Student: The target is 7,8-dihydroneopterin aldolase from Alphaproteobacteria.

Target sequence: MKTEIIIRNLRIHGYHGLKEAEKALGQIFEVDITCDMHTDVPPRDVMEDTVCYGEICDLVVSVSENEVFNLIETLAERIASAIFASFPPIQKVRVEIRKPRAPIRHIVNHVGIAIERDRHG

Starting minibinder: MEIREYMVEKFKGPDEDVGAVGLHVLVDVEEGELDIDSKEEVIERGRKYVNKFKDIDPSGEEAKKLFEKFLKIIEEVFEEFEEENQ

Computed backbone of the complex, before any changes:
């Protein structure tokens, strides 16, 4: 069967952005992750057959802490690449990153981007 | 230490809403749209952003609380700057 691992609204404080104030003060980023993998039918009810969503969250935080990016598209790509490198069973990743308090003159709930990658595509 | 650095230190706190007001104010300074050395201009710009962030608050109480937090930070920033630059 196909299994989706779902992380919704992982809140991380980061320093990504083009503006120097963003790099100095930082802001909250909201991250959604969906990872696709195959699982056997019936499932064996063992951790060895899945990927821990807590470890995926830890990896996302680590990517955000290890480098500051100008564009959230670049952050999203690095997250997807890190997930593929760290979790071999995952075959497809969708990453959405939102800035709920982006420093723009307009009034919005958020701005953001989403990418979708297949492991080999 | 300059006013900008005092502001960055004070707005890094755990309150995400007041930090967001501070971020918007500092971006306006960076864009040349606000004189950071004018305490009055900084306070009025913060008021504008507080009102934008809380425009759906039926009672206005959350906007008032947010502005009071922002104002306290700005008063501390300018007081600490003046004390260290006497």
């Amino acid at each position: 069967m196909k299994t989706e691992i779902i992380i919704r609204n992982l809140r991380i404080h980061g320093y990504h952005g083009l503006k120097e104030a963003e790099k100095a003060l930082g802001q909250i980023f909201e991250v959604d992750i969906t990872c696709d993998m195959h699982t056997d039918v019936p499932p064996r009810d063992v951790m060895e057959d899945t990927v821990c969503y807590g470890e995926i969250c830890d990896l996302v935080v680590s990517v955000s802490e290890n480098e500051v990016f100008n564009l959230i598209e670049t952050l999203a790509e690095r997250i997807a690449s890190a997930i593929f490198a760290s979790f071999p069973p995952i075959q497809k990743v969708r990453v959405e990153i939102r800035k709920p308090r982006a420093p723009i003159r307009h009034i919005v709930n958020h701005v953001g981007i989403a990418i979708e990658r297949d492991r080999h595509g | 230490m300059e006013i900008r650095e005092y502001m960055v230190e004070k707005f890094k706190g755990p309150d995400e809403d007041v930090g967001a007001v501070g971020l918007h104010v500092l971006v306006d300074v960076e864009e040349g749209e606000l004189d950071i050395d004018s305490k009055e201009e900084v306070i009025e710009r913060g008021r504008k952003y507080v009102n934008k962030f809380k425009d759906i608050d039926p009672s206005g109480e959350e906007a008032k609380k947010l502005f009071e937090k922002f104002l306290k930070i700005i008063e501390e920033v300018f007081e600490e700057f003046e004390e260290e630059n006497q």

Tutor: All structures and outcomes here are computed predictions, with nothing measured in a lab.

Student: The first trial puts V8W+H24L+E31Q into the binder. Val8 rests on target Ala24, His24 meets target Pro103 and hydrogen-bonds to the Ala102 backbone, and Glu31 forms a salt bridge with target Lys19. What happens?

Tutor: Predicted affinity decreases sharply, and the binder cannot be placed reliably. Leucine cannot make a side-chain hydrogen bond, glutamine lacks the charge and tryptophan adds bulk, so any of them could contribute. The starting design remains the current lead.

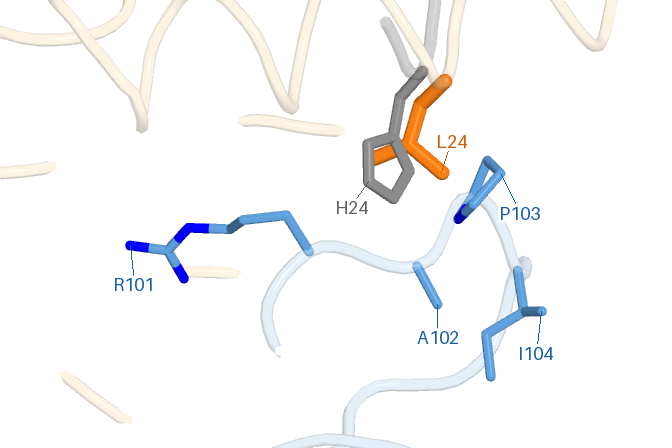
H24L beside target Arg101 to Ile104, with the old side chain gray, the new one orange and target residues blue. Each close-up shows one of several predicted models, with close polar atoms joined by dashes; the description keeps to bonds found in a majority of the models.

Student: What about G22A+H24Y? Binder Gly22 only grazes target Leu25, and His24 has that bond to target Ala102.

Tutor: Predicted affinity is essentially unchanged, so neither is kept. Ala22 still grazes target Leu25, while binder Phe11 leaves it. Tyr24 lies against target Arg101, Ala102 and Pro103, and its ring packing may offset the missing hydrogen bond.

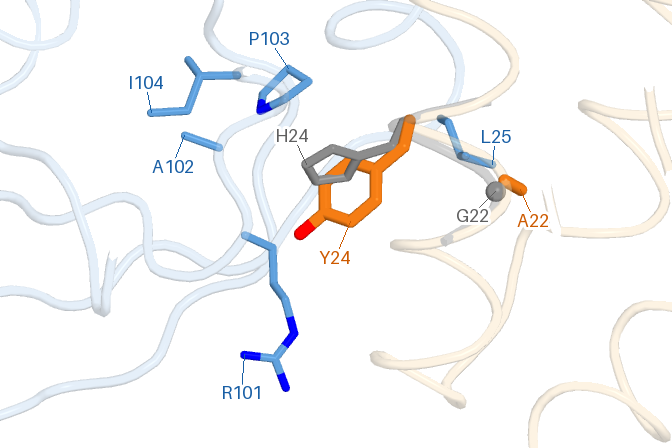
G22A+H24Y with target Leu25 and Arg101 to Ile104.

Student: In E16I+L26F, binder Glu16 starts out paired with target Arg11 and touching Ile28, while Leu26 brushes target Ala21 and Leu25.

Tutor: That is a large predicted loss. Ile16 keeps target Ile28 but forfeits the salt bridge, and Phe26 settles on target Leu25 as binder Phe11 loses it. The missing charge pair is a plausible cause, though the larger ring could also matter.

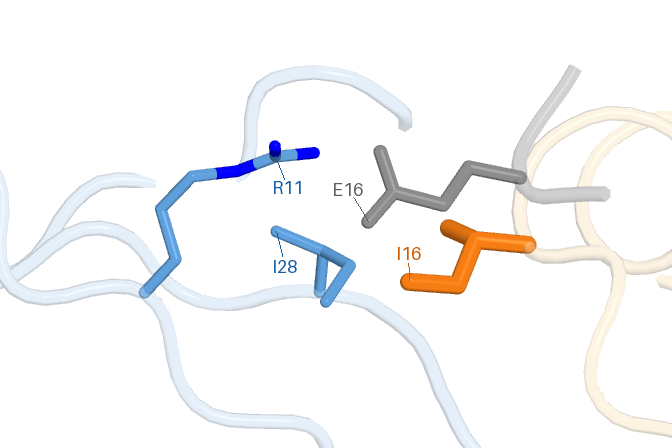
E16I with target Arg11 and Ile28.

Student: And E31D+K54H? Binder Glu31 pairs with target Lys19, and binder Lys54 sits near target Arg101.

Tutor: It outperforms the start in silico and becomes the current lead. Asp31 preserves the salt bridge, His54 contacts target Asn109, and binder Asp55 now pairs with target Arg101. Removing a positive charge from beside that arginine probably helps, although neither substitution is tested alone.

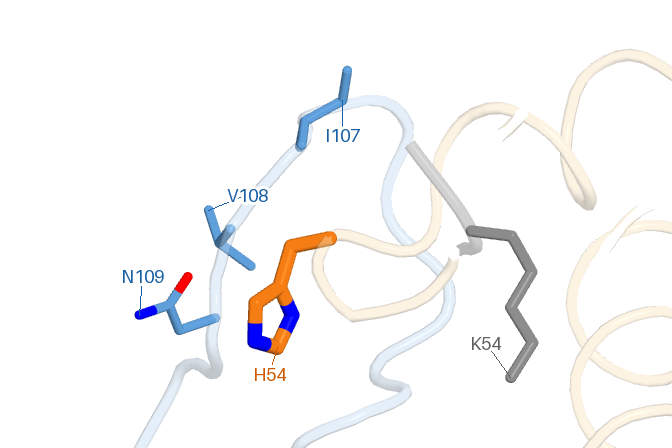
K54H near target Ile107, Val108 and Asn109, with the old binder laid onto the new pose.

Student: D15E+E84D changes two binder residues with no stable target contact. Does that matter?

Tutor: The pair is computed to be unfavorable. Neither new side chain engages the target either, so the contacts do not explain it.

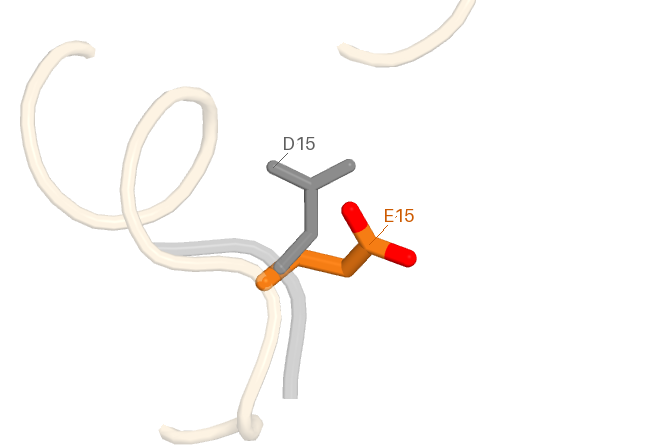
D15E, with no target residue near enough to draw.

Student: Next is G22L+P58M+F81Y. Of these binder positions, only Gly22 reaches the target, lightly, at Leu25.

Tutor: Predicted affinity increases, and all three carry forward. Leu22 nestles against target Leu25, Met58 skims target Arg101, and Tyr81 makes no lasting contact. Binder Lys52 gains hydrogen bonds to the target backbone at Ile104 and His106 while losing one at Arg105, and binder Ile56 meets target Ile107. Binder Phe11 and His54 lose their packing. The hydrophobic contact between leucines may contribute, but too much shifts to single it out.

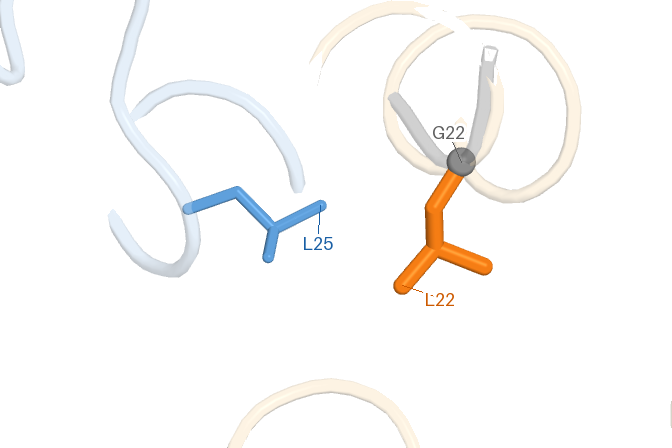
G22L with target Leu25.

Student: How does D55I+I73N fare? Binder Asp55 now lies against target Ile107, and binder Ile73 has no steady partner on the target.

Tutor: It brings a predicted gain and becomes the current lead. Ile55 also lies against target Ile107, a greasy surface that likely suits it better than a carboxylate. Asn73 stays out of the interface, though its contribution cannot be excluded. Meanwhile, binder Glu16 trades target Arg11 for a hydrogen bond and packing with target His13.

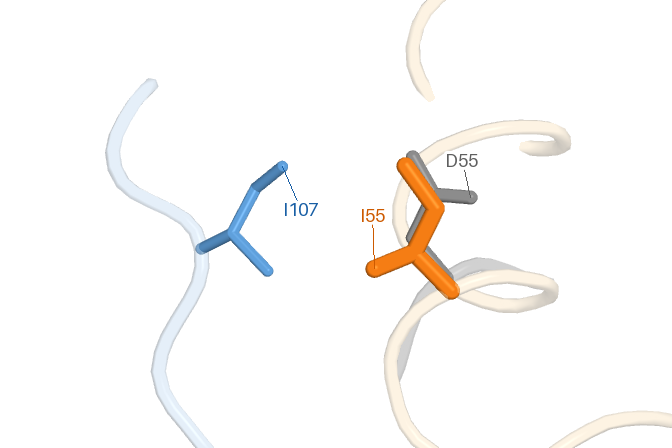
D55I with target Ile107.

Student: Then V8W+K12F. Binder Val8 sits on target Ala24 and Leu25, and binder Lys12 just reaches that alanine.

Tutor: This underperforms the current lead badly in silico. Trp8 adds target Glu20 to its contacts, Phe12 finds no stable partner, and binder Asp17 loses its salt bridge to target Arg101. Tryptophan appears in both large losses involving position 8, so its bulk may disturb the fit, but it never comes alone.

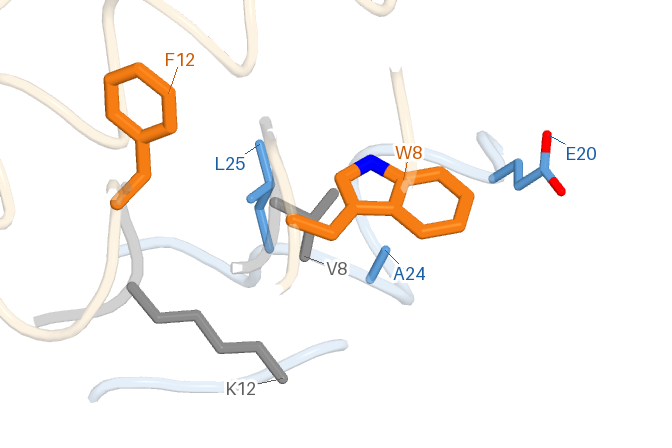
V8W+K12F with target Glu20, Ala24 and Leu25.

Student: What of K12W+F53Q? Binder Lys12 grazes target Ala24, and binder Phe53 leans on target Arg101.

Tutor: Predicted affinity decreases steeply. Trp12 brushes target Tyr15 and Gln53 still meets target Arg101, but binder Ile56 loses target Val108 and Asn109, and a backbone bond from binder Lys52 moves from target His106 to Arg105. An aromatic face suits arginine and may also help seat the neighboring binder residues.

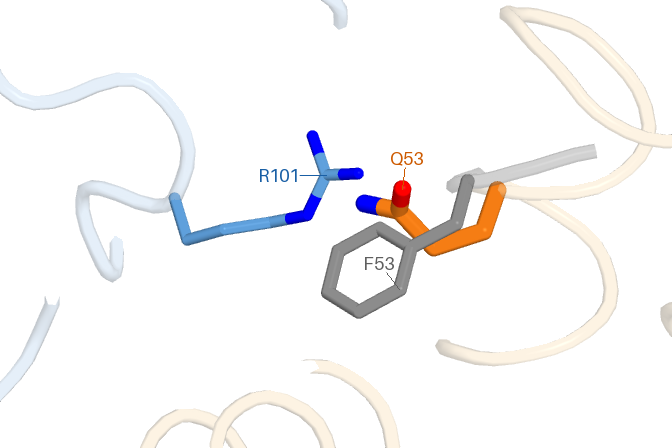
F53Q with target Arg101.

Student: R4F+K12N replaces binder Arg4, which hydrogen-bonds to the backbone of target Glu20, along with that same lysine.

Tutor: The result is computed to be neutral, and the current lead stands. Phe4 covers target Ala21 and Ala24, while Asn12 has no steady contact. The new nonpolar packing may compensate for the lost bond.

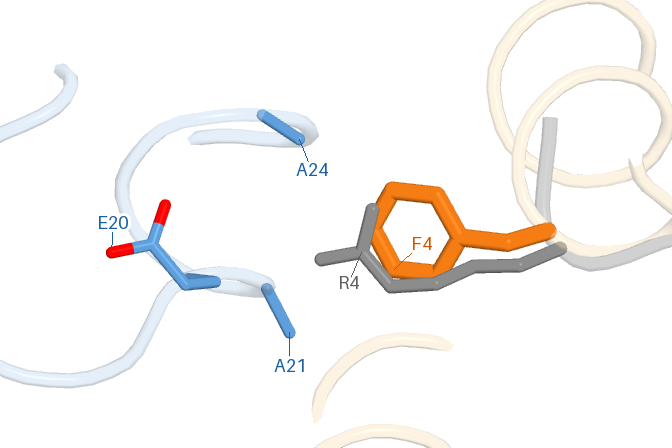
R4F with target Glu20, Ala21 and Ala24.

Student: And K12S+F53D, again changing the binder's light touch on target Ala24 and its ring on target Arg101?

Tutor: A large predicted loss follows. Ser12 skims target Leu25, and Asp53 makes no stable contact despite a charge that could complement arginine. Binder Ile55 leaves target Ile107, and Ile56 leaves target Val108 and Asn109. This again suggests that Phe53 supports the packing around it.

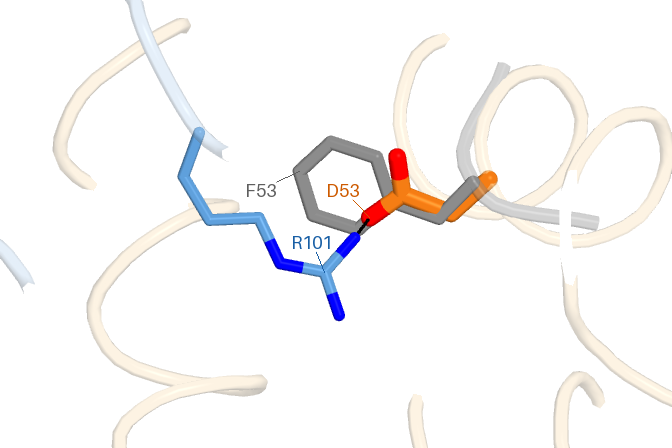
F53D with target Arg101.

Student: Consider L26Q+K48Y+K52V. Binder Leu26 contacts target Ala21, Lys48 grazes target Arg105, and Lys52 bonds to the target backbone at Ile104 and His106 while lying along Ile107.

Tutor: The combination is computed to be strongly unfavorable, and no trustworthy pose emerges. Valine has neither lysine's reach nor its side-chain hydrogen-bond donor, which could matter, but the three effects cannot be separated.

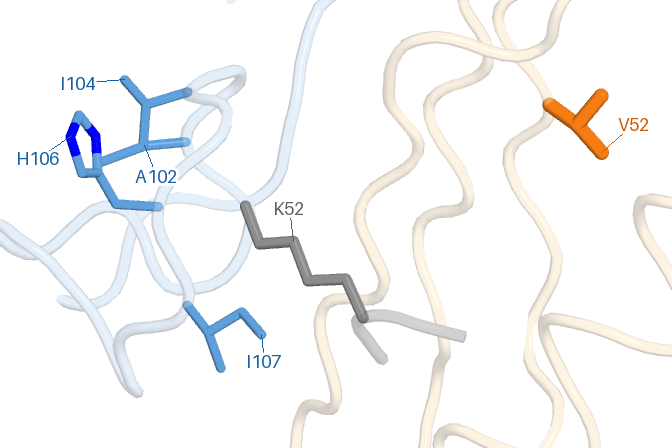
K52V near target Ala102, Ile104, His106 and Ile107, with the variant laid onto the earlier design's pose.

Student: How about K12S+E30R? Besides Lys12 near target Ala24, it changes binder Glu30, which touches target Lys19 and Glu20 and hydrogen-bonds to the backbone of Glu20 and Ala21.

Tutor: It underperforms by a wide margin in silico. Ser12 brushes target Leu25, Arg30 holds no steady contact, and binder Asp31 loses target Lys19. Glutamate probably accepts bonds from the exposed backbone NH groups where the target helix begins, something arginine's side chain cannot do.

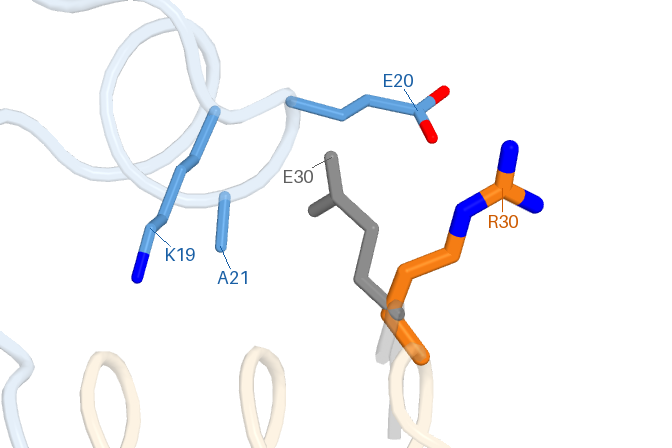
E30R with target Lys19, Glu20 and Ala21.

Student: K12L+A20Q alters that lysine and binder Ala20, which sits against target Arg101. What is the result?

Tutor: Predicted affinity decreases. Leu12 grazes target Ala24 and Leu25, and Gln20 keeps the arginine contact. Binder Lys52 gains a backbone bond to target Ala102, but binder Glu16 loses target His13 and Ile28. The longer glutamine may crowd a spot suited to a small residue.

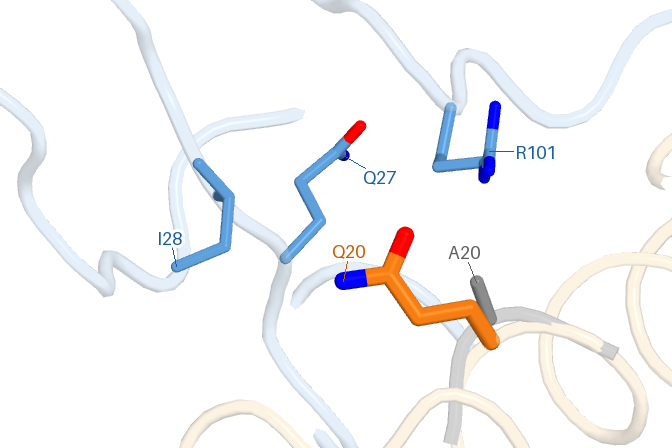
A20Q with target Gln27, Ile28 and Arg101.

Student: What does V8E+K12Q+E30Q do? Binder Val8 meets target Ala24 and Leu25, Lys12 skims that alanine, and Glu30 bonds to the start of the target helix.

Tutor: It gives a predicted loss. Glu8 retains valine's partners and Gln12 lightly touches both, but Gln30 only brushes target Lys19, Glu20 and Ala21, without the hydrogen bonds. Since glutamine is similar in shape to glutamate, the charge seems important, though the other substitutions may share the cost.

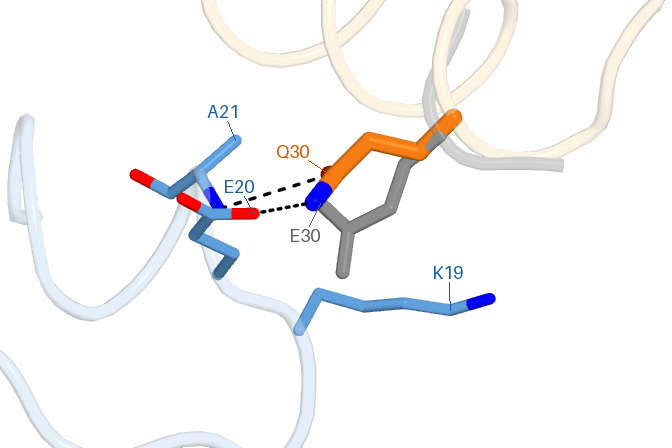
E30Q with target Lys19, Glu20 and Ala21.

Student: In V27R+E30V, binder Val27 starts against target Lys19 and Pro103, and Glu30 has those same backbone bonds.

Tutor: Predicted affinity decreases greatly. Arg27 keeps both partners and bonds to the target backbone at Pro103 and Ile104, but lies against the like-charged target Arg105. Binder Asp28 and Asp31 pair with that arginine, Asp31 abandoning target Lys19, and Val30 disengages. The added contacts apparently cannot make up for losing Glu30 and introducing repulsion.

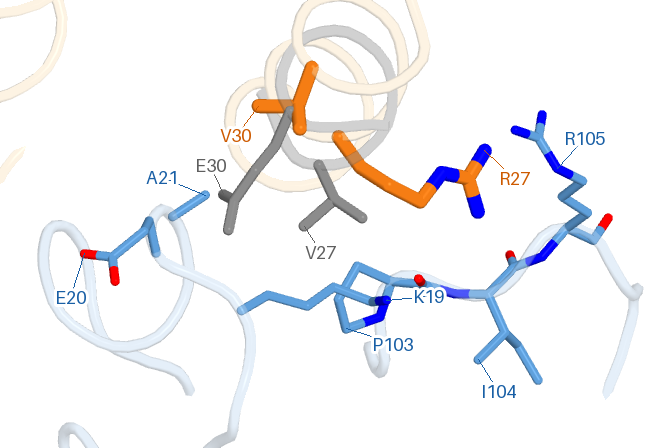
V27R+E30V with target Lys19 to Ala21 and Pro103 to Arg105.

Student: And V27N+F53S, replacing that binder valine on target Lys19 and Pro103, and the ring on target Arg101?

Tutor: This is computed to be highly unfavorable. Asn27 touches target Pro103 and bonds to its backbone but loses Lys19, and Ser53 has no stable partner. Binder Glu16 returns from target His13 to Arg11, and binder Lys52 loses its bond to target Ile104. Giving up nonpolar packing at either substituted position could be responsible.

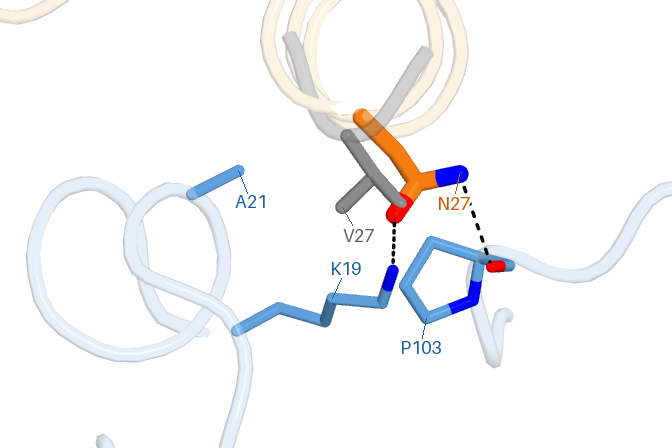
V27N with target Lys19, Ala21 and Pro103.

Student: Which design is best overall?

Tutor: The one carrying G22L+E31D+K54H+D55I+P58M+I73N+F81Y. It far outperforms the start in silico, with a confidently predicted interface.

Final sequence: MEIREYMVEKFKGPDEDVGAVLLHVLVDVEDGELDIDSKEEVIERGRKYVNKFHIIDMSGEEAKKLFEKFLKNIEEVFEEYEEENQ

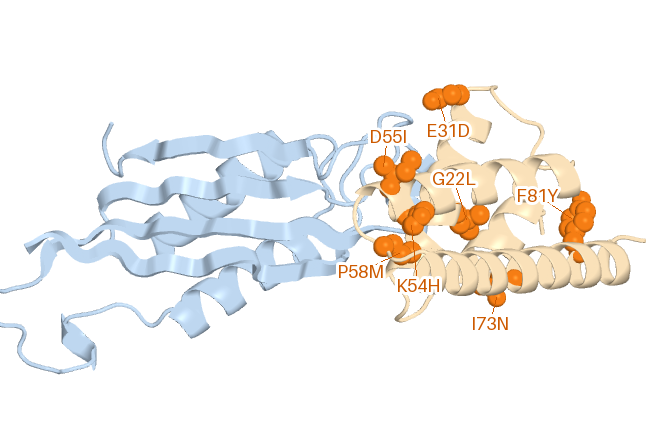
The final complex, with the target pale blue, the binder pale orange and side chains that differ from the start as orange spheres.

Student: So what does this target want from a binder?

Tutor: The predictions favor a binder helix whose nonpolar Leu22, Leu23, Leu26 and Val27 cover target Ala21, Leu25 and Pro103. Acidic binder residues flank that patch: Glu30 at the backbone of target Glu20 and Ala21, Asp31 at target Lys19, and Glu16 at target His13.

Around target Arg101, they favor the binder's aromatic Phe53, small Ala20, and acidic Asp17 and Asp57. Farther along that target loop, they favor binder Lys52 for backbone hydrogen bonds, with hydrophobic Ile55 and Ile56 against target Ile107. Binder positions 4 and 24 appear to tolerate phenylalanine and tyrosine, respectively.

Because the substitutions come in groups, single-position lessons remain inferences. Still, every trial replacing binder Glu30 or Phe53 brings a predicted loss, and the predictions also lean against tryptophan at binder position 8 and positive charge beside target Arg101 or Arg105.